The most distinctive feature of this site is a tryptophan right beside a pair of cysteines, exposed on a loop where a partner can lean on it. The protein is thioredoxin, which uses those cysteines to reduce disulfide bonds in other proteins. Around the tryptophan lie a short helix and a few loop residues, and together they make a mostly greasy patch with some charge at one edge.

The target's sequence: MKYLTITTETFQDVLDKADKPVLIDFWASWCGPCRMLGPVVEELAEKHSDKVIVGKVNVDEEPELAAKFNVMTIPTLIVFKDGQVTNTSVGVKTEQEILDLL

The starting binder, a small helical protein: MTMLELYRELKDEMGMEFKEVMRMQHDVFEIAKEAEGGSEELIKEEAMERYGLSEEQAEKIVEFVMENIEEFKQNQ

Predicted complex (target, then binder):
């Protein structure tokens, strides 16, 4: 497994230690489109670990973290660089579309 | 009003879980789309009737949707 499970308690440390972009997939088990995006994000984590740190936030388990970043629709991908949001993408995306966000 | 503010109000005062808040704000946006040109009161009444929301729930959710209407439109 090449992606991180991110919680409210671990979130800031992940950003603080990152030396490359952090891509976070906000998802939930009841979300059909999230099941389509999940494998793409997981494969990206395995193939591009030199370019990106990949994490996942389960919005049922971490609702305040999701709400903090104004996640109104899932799946949502958020890219962080130097602790700041640089891109947000809503909905299912291809590997190349995700790479273009980095 | 932010999503965090909406969620905290609905959770703390009315016991709504985040999943329910996400679902309801989407459903209320759909009502607002159908009633384009209609008043917020009409949207609130329709949300209460269709989804069984209390007046307080509907009022807060409609306020959030209307304040963020352009972002909702972009997420289509």
């Amino acid at each position: 497994m090449k992606y991180l499970t991110i919680t409210t308690e671990t979130f800031q440390d992940v950003l603080d230690k990152a030396d490359k972009p952090v891509l976070i997939d906000f998802w939930a088990s009841w979300c059909g489109p999230c099941r389509m995006l999940g494998p793409v994000v997981e494969e990206l984590a395995e193939k591009h670990s030199d370019k990106v740190i990949v994490g996942k936030v389960n919005v049922d388990e971490e609702p305040e973290l999701a709400a903090k970043f104004n996640v109104m629709t899932i799946p949502t991908l958020i890219v962080f660089k130097d602790g700041q949001v640089t891109n947000t993408s809503v909905g299912v995306k291809t590997e190349q579309e995700i790479l273009d966000l980095l | 009003m932010t999503m965090l503010e909406l969620y905290r109000e609905l959770k703390d005062e009315m016991g709504m879980e985040f999943k329910e808040v996400m679902r309801m704000q989407h459903d209320v946006f759909e009502i607002a789309k159908e009633a384009e040109g209609g008043s917020e009161e009409l949207i609130k009444e329709e949300a209460m009737e269709r989804y069984g929301l209390s007046e307080e729930q509907a009022e807060k959710i409609v306020e959030f949707v209307m304040e963020n209407i352009e972002e909702f439109k972009q997420n289509q």

On the target, the tryptophan is W30, the helix runs through P63, E64, A66, A67 and K68, and the loop after it carries N70, V71, M72 and T73. The binder meets them with its first, second and last helices. Substitutions are tried one after another, each on the best design so far. Everything here was judged on a computer, by a model's own rating of the interface; the structures are predicted too, and nothing has been measured.

The first mutant is L4Y/E71A. In the start, the binder's L4, on the first helix, nestles against the target's E64, A67 and K68, while E71, on the last helix, lies against M72. What L4Y/E71A does, basically, is reduce predicted binding, so the start remains the running best. Y4 keeps only A67, and A71 has no steady contact. Tyrosine's bulky ring may suit this spot less well than leucine, and alanine is too short to replace glutamate's reach; the pair can't be separated.

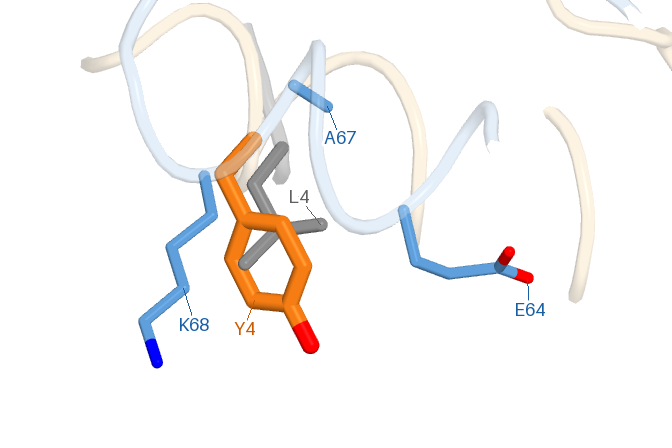
L4Y, with the old side chain in gray, the new one in orange and the target's E64, A67 and K68 in blue. Only one of the repeated predictions is pictured each time, with dashes for its possible hydrogen bonds; only those that persist from model to model count as bonds in the text.

Next is M3L, near the start of the first helix. M3 touches the target's A67 and N70, and its backbone hydrogen-bonds to N70. With M3L in place, predicted binding to the target is stronger than for the running best, and the mutant is carried forward. L3 gives up that hydrogen bond but now reaches A67, N70, V71 and M72. A compact, greasy side chain probably suits this largely nonpolar strip.

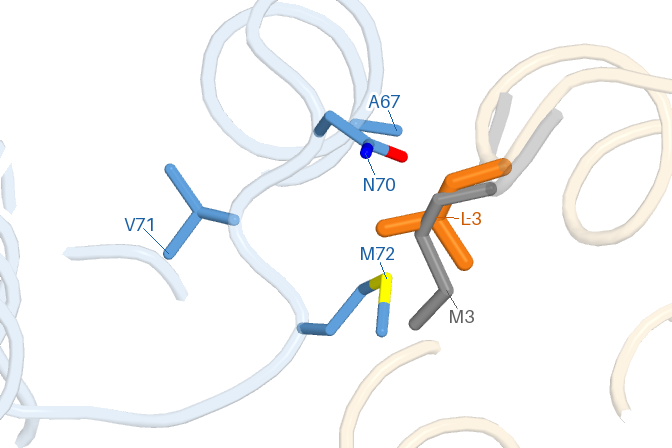
M3L beside the target's A67, N70, V71 and M72.

L4R/F18Y changes two greasy positions. L4 still sits over E64, A67 and K68; F18, on the second helix, fills a hollow lined by V59, P63, A66 and A67. L4R/F18Y may render the binder, relative to the running best, far less potent at binding the target, by the model's estimate. The running best stays. The model no longer settles on one placement, so there are no contacts to read. Arginine would put a positive charge near the target's K68, a plausible problem, but this mutant alone can't say which substitution matters.

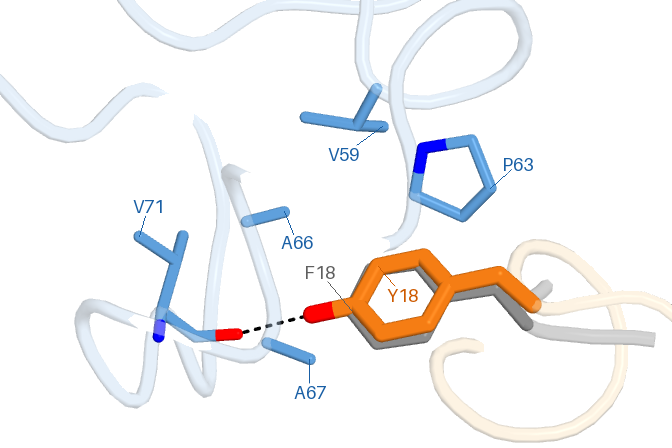
F18Y beside the target's V59, P63, A66, A67 and V71.

M14R/Q25K adds two positive charges. M14, on the first helix, has no steady contact with the target; Q25, on the second, uses its side chain to hydrogen-bond to the backbone of M72. M14R/Q25K / the target: strongly unfavorable, as predicted. The running best is unchanged. Again the binder has no reliable placement. Lysine at 25 would set a charge beside a greasy methionine, which may not help, though M14R could be equally to blame.

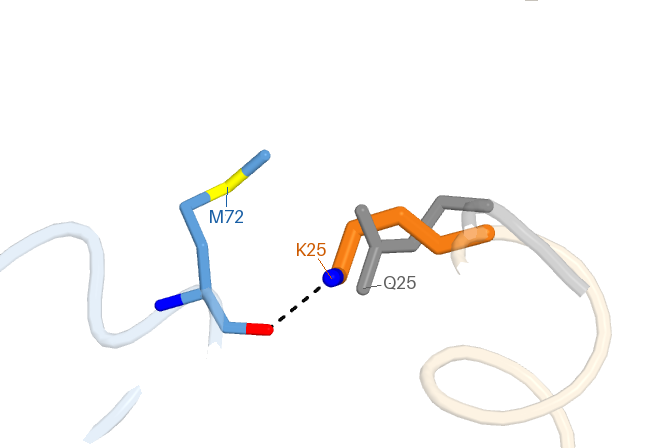
Q25K beside the target's M72.

Position 25 returns in Q25I/S39N/E71Q. Q25 still bonds to the backbone of M72, S39 sits in a loop away from the target, and E71 both hydrogen-bonds to N70 and rests on M72. Carrying Q25I/S39N/E71Q, the binder is expected to attach to the target more firmly, and it becomes the running best. I25 swaps its hydrogen bond for greasy contact with M72, Q71 keeps both of its contacts, and N39 still touches nothing. Isoleucine against methionine is a natural match, but the three substitutions share the credit.

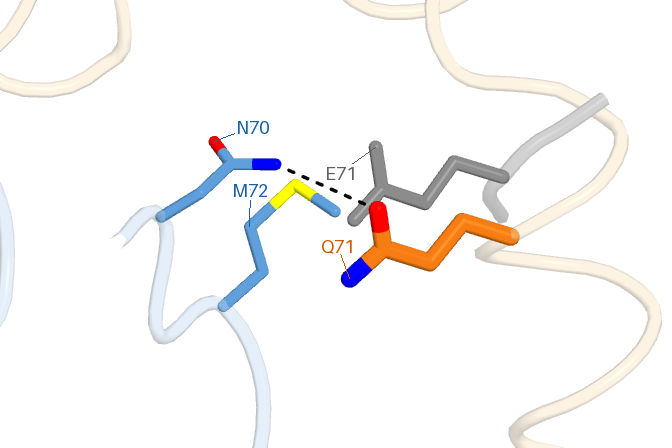
E71Q beside the target's N70 and M72.

N68G is a single substitution on the last helix, where N68 lies against M72. The likely effect of N68G is that binding gets much weaker, according to the model, so it is dropped. G68 hardly meets M72, and the whole binder shifts: L3 loses N70, and Y7 loses P63 and E64, while R23 and H26 move onto W30 and H26 pairs with M72 backbone to backbone. Glycine has no side chain and tends to loosen helices, which may be why the placement drifts.

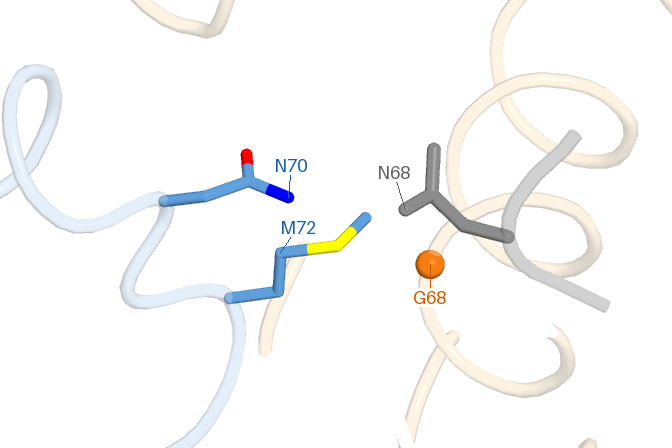
N68G beside the target's N70 and M72.

K11R/F18Y/F72Y keeps charge for charge and ring for ring. K11 forms a salt bridge with E64, F18 fills its hollow, and F72, on the last helix, presses on M72. What K11R/F18Y/F72Y does, basically, is leave predicted binding about as it was, and the running best stays. R11 keeps the salt bridge. Y18 keeps all its contacts and its side chain gains hydrogen bonds to the backbone of A67 and V71. Y72 loses M72, as does Q71, while F29 picks it up. Gains and losses may simply offset each other.

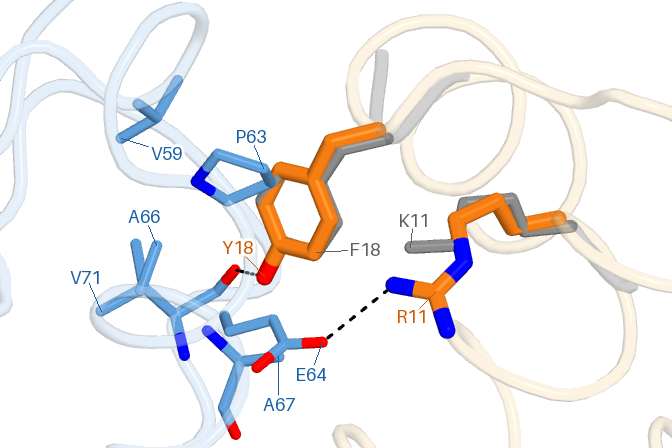
K11R and F18Y beside the target's V59, P63, E64, A66, A67 and V71.

L3H/F18L changes two central contacts: L3, on A67, N70 and M72, and F18, in its hollow. With L3H/F18L in place, predicted binding to the target is far weaker than for the running best, which is kept. No dependable placement emerges. Histidine is more polar than leucine, and leucine is smaller than phenylalanine; either could hurt, and the mutant doesn't tell them apart.

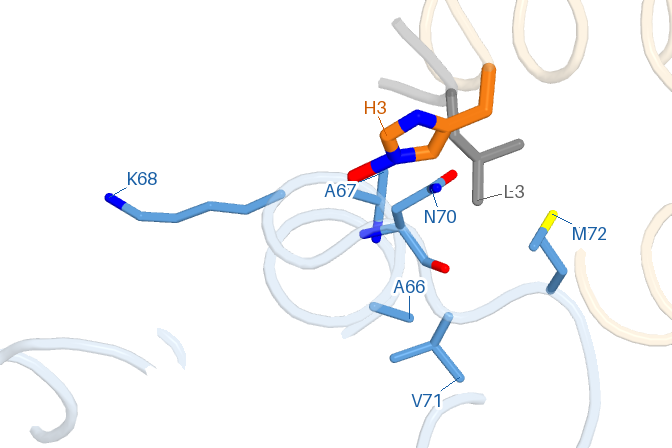
L3H beside the target's A66, A67, K68, N70, V71 and M72.

M14G/F64L pairs a residue with no steady contact, M14, with F64, which rests on M72 from the last helix. M14G/F64L may render the binder, relative to the running best, less potent at binding the target, the model suggests, so it goes no further. L64 still meets M72, and N68 even gains a hydrogen bond to N70. The contacts don't explain the loss; glycine loosening the first helix is one possibility, the missing ring another.

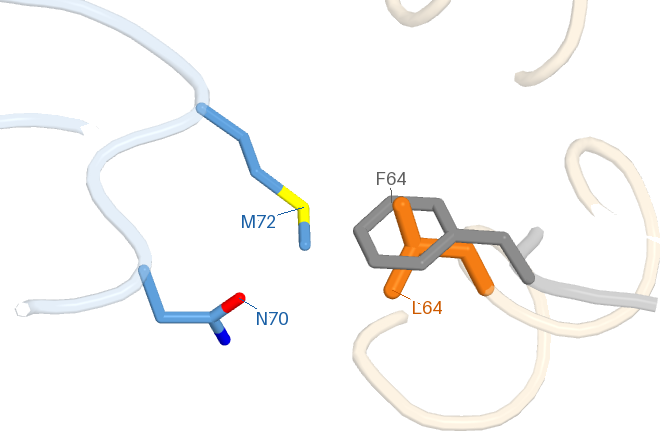
F64L beside the target's N70 and M72.

L3V tests position 3 by itself, trimming the side chain that covers A67, N70 and M72. L3V / the target: strongly unfavorable in the model's view. The running best stands. The predicted placement falls apart. Valine is shorter than leucine, so it may not reach far enough across this strip.

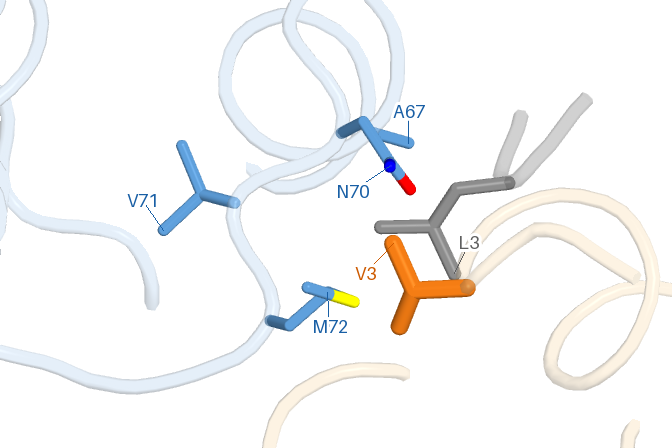
L3V beside the target's A67, N70, V71 and M72.

L4M/F18I keeps both positions greasy but changes their shapes. L4 touches E64 and A67, and F18 touches V59, P63, A66 and A67. Carrying L4M/F18I, the binder is predicted to attach to the target much less firmly, and the running best stays. The model finds no trustworthy placement. Isoleucine lacks phenylalanine's flat ring and may fill the hollow poorly, but L4M could contribute as well.

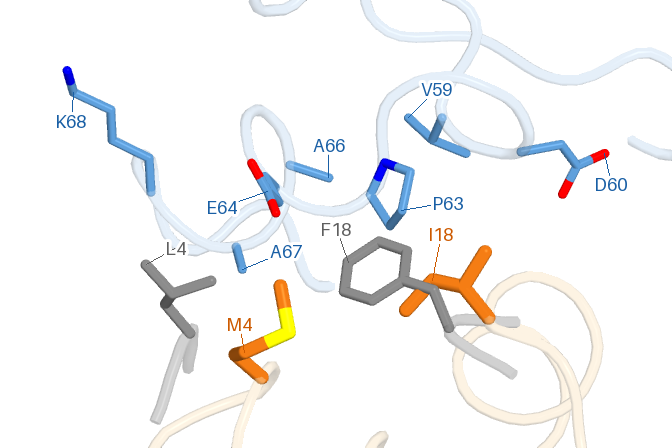
L4M and F18I beside the target's V59, D60, P63, E64, A66, A67 and K68.

L3I/R8Q reshapes the side chain over A67, N70 and M72 and removes the charge of R8, which forms a salt bridge with E64. The likely effect of L3I/R8Q is that binding gets much weaker, again by prediction, and the running best holds. No clear placement survives. Isoleucine branches closer to the backbone than leucine, and glutamine can't form a salt bridge; the two causes can't be divided.

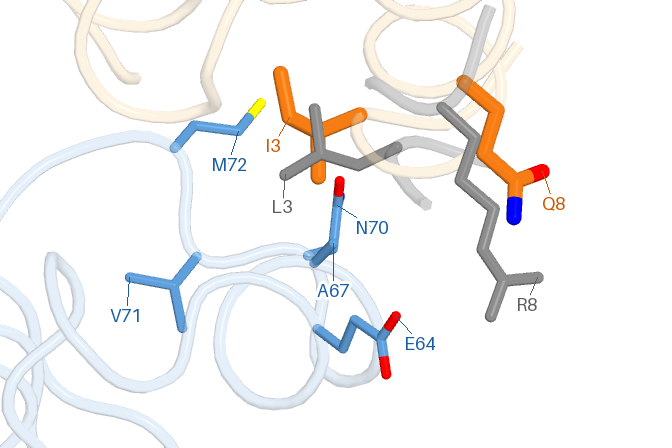
L3I and R8Q beside the target's E64, A67, N70, V71 and M72.

F72L takes the ring off the residue that presses on M72 from the last helix. What F72L does, basically, is boost predicted binding, and it becomes the running best. L72 still rests on M72, and L3 now reaches V71 as well. A smaller, flexible side chain may fit better against the methionine.

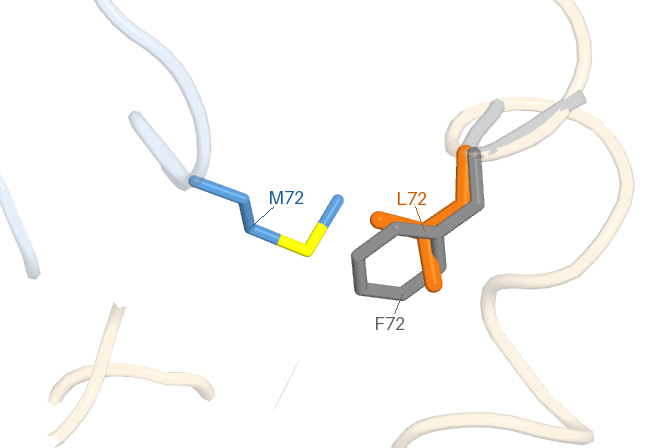
F72L beside the target's M72.

L3M/D27S/Q71Y touches three places. L3 covers A67, N70, V71 and M72; D27, on the second helix, has no steady contact; Q71 hydrogen-bonds to N70 and rests on M72. With L3M/D27S/Q71Y in place, binding to the target is predicted to be weaker than for the running best, which is kept. M3 loses V71. Y71 gains V90 and side-chain hydrogen bonds to the backbone of M72 and T73, Y7 reaches A67, and H26 hydrogen-bonds to T73 and to the backbone of M72. So many new contacts leave the drop largely unexplained.

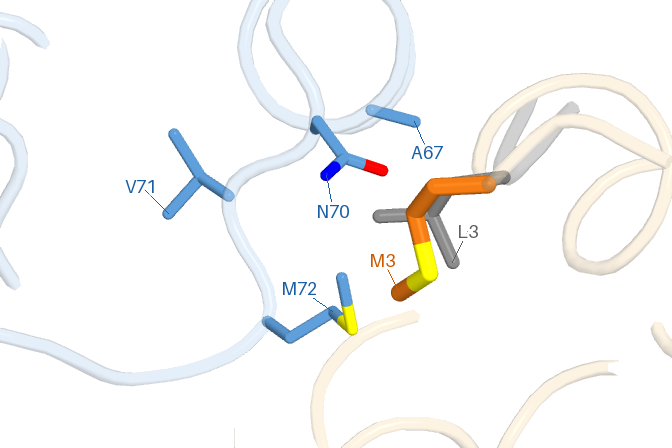
L3M beside the target's A67, N70, V71 and M72.

D27E lengthens an acidic side chain that has no steady contact. D27E may render the binder, relative to the running best, about equally potent at binding the target, as modelled, and the running best stays. E27 makes no steady contact either. The charge is unchanged and the site is out of reach, so little change is unsurprising.

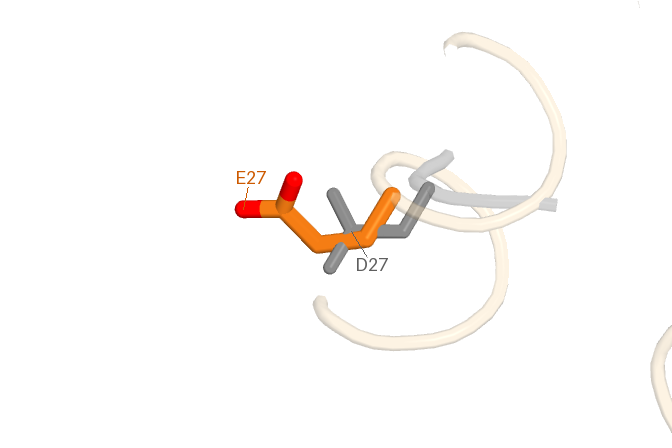
D27E, with no target residue close enough to be drawn.

A35Y puts a large ring on a loop that doesn't meet the target. A35Y / the target: no real effect predicted. The running best is kept. Y35 touches nothing on the target; elsewhere K11 gains a salt bridge with E64 while N75 loses a hydrogen bond to T73, a trade that may roughly cancel out.

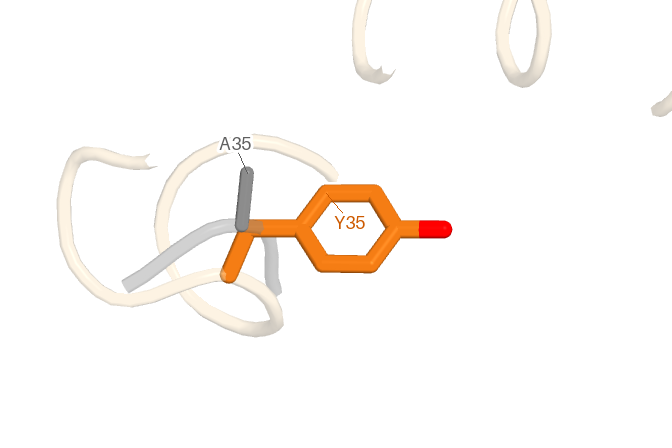
A35Y, with no target residue close enough to be drawn.

M16L/Q74A changes a loop residue and one on the last helix, neither in steady contact with the target. Carrying M16L/Q74A, the binder is expected to attach to the target more firmly, and it becomes the running best. L16 and A74 still touch nothing. L4 gains K68, but N68 loses M72, and Q71 and N75 lose their hydrogen bonds to N70 and T73. The contacts don't explain the gain; a steadier binder fold is only a guess.

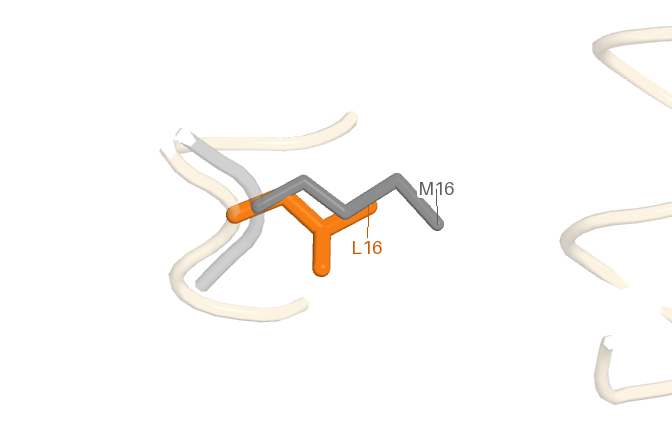
M16L, with no target residue close enough to be drawn.

That last mutant is the best overall, predicted to bind far more strongly than the start. It carries M3L, M16L, Q25I, S39N, E71Q, F72L and Q74A.

The final design: MTLLELYRELKDEMGLEFKEVMRMIHDVFEIAKEAEGGNEELIKEEAMERYGLSEEQAEKIVEFVMENIEQLKANQ

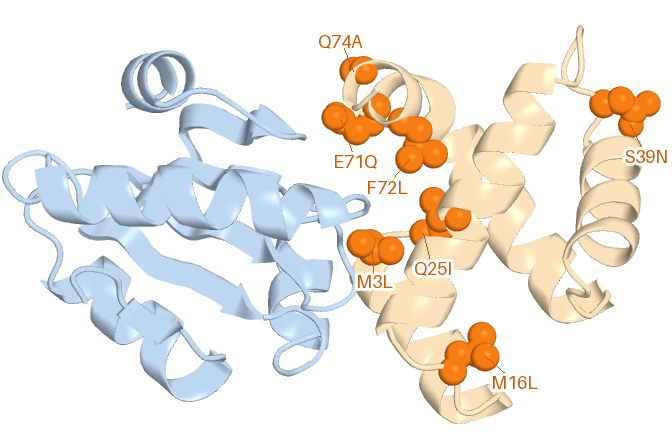
The whole final complex, with the target in pale blue, the binder in pale orange and the side chains that differ from the start as orange spheres.

What does this target want from a binder? The predictions favor leucine at position 3, lying across A67, N70, V71 and M72. Valine alone is much worse there, and histidine, isoleucine and methionine appear only in mutants that lose ground. Leucine also looks best at position 4, beside E64, A67 and K68, though every alternative came with a second substitution. The hollow between V59, P63, A66 and A67 seems to want an aromatic ring: phenylalanine holds it in the final design, tyrosine is tolerated in one combination, and leucine and isoleucine appear only in much weaker ones.

M72 is best met by several side chains at once, mostly greasy: M22, F64 and L72, with Q71 alongside. Near E64, positive charge makes sense, as R8 and K11 supply it, though losing R8's charge was never tested alone. W30 is covered by K19 and M22. The clearest things to avoid are shortening L3 to valine and putting glycine at 68 in the last helix. Added positive charge at 4, 14 or 25 also looks risky, with the doubt that comes from paired substitutions. And positions away from the target aren't always neutral: D27E and A35Y change little, yet M16L/Q74A helps for reasons the contacts don't show.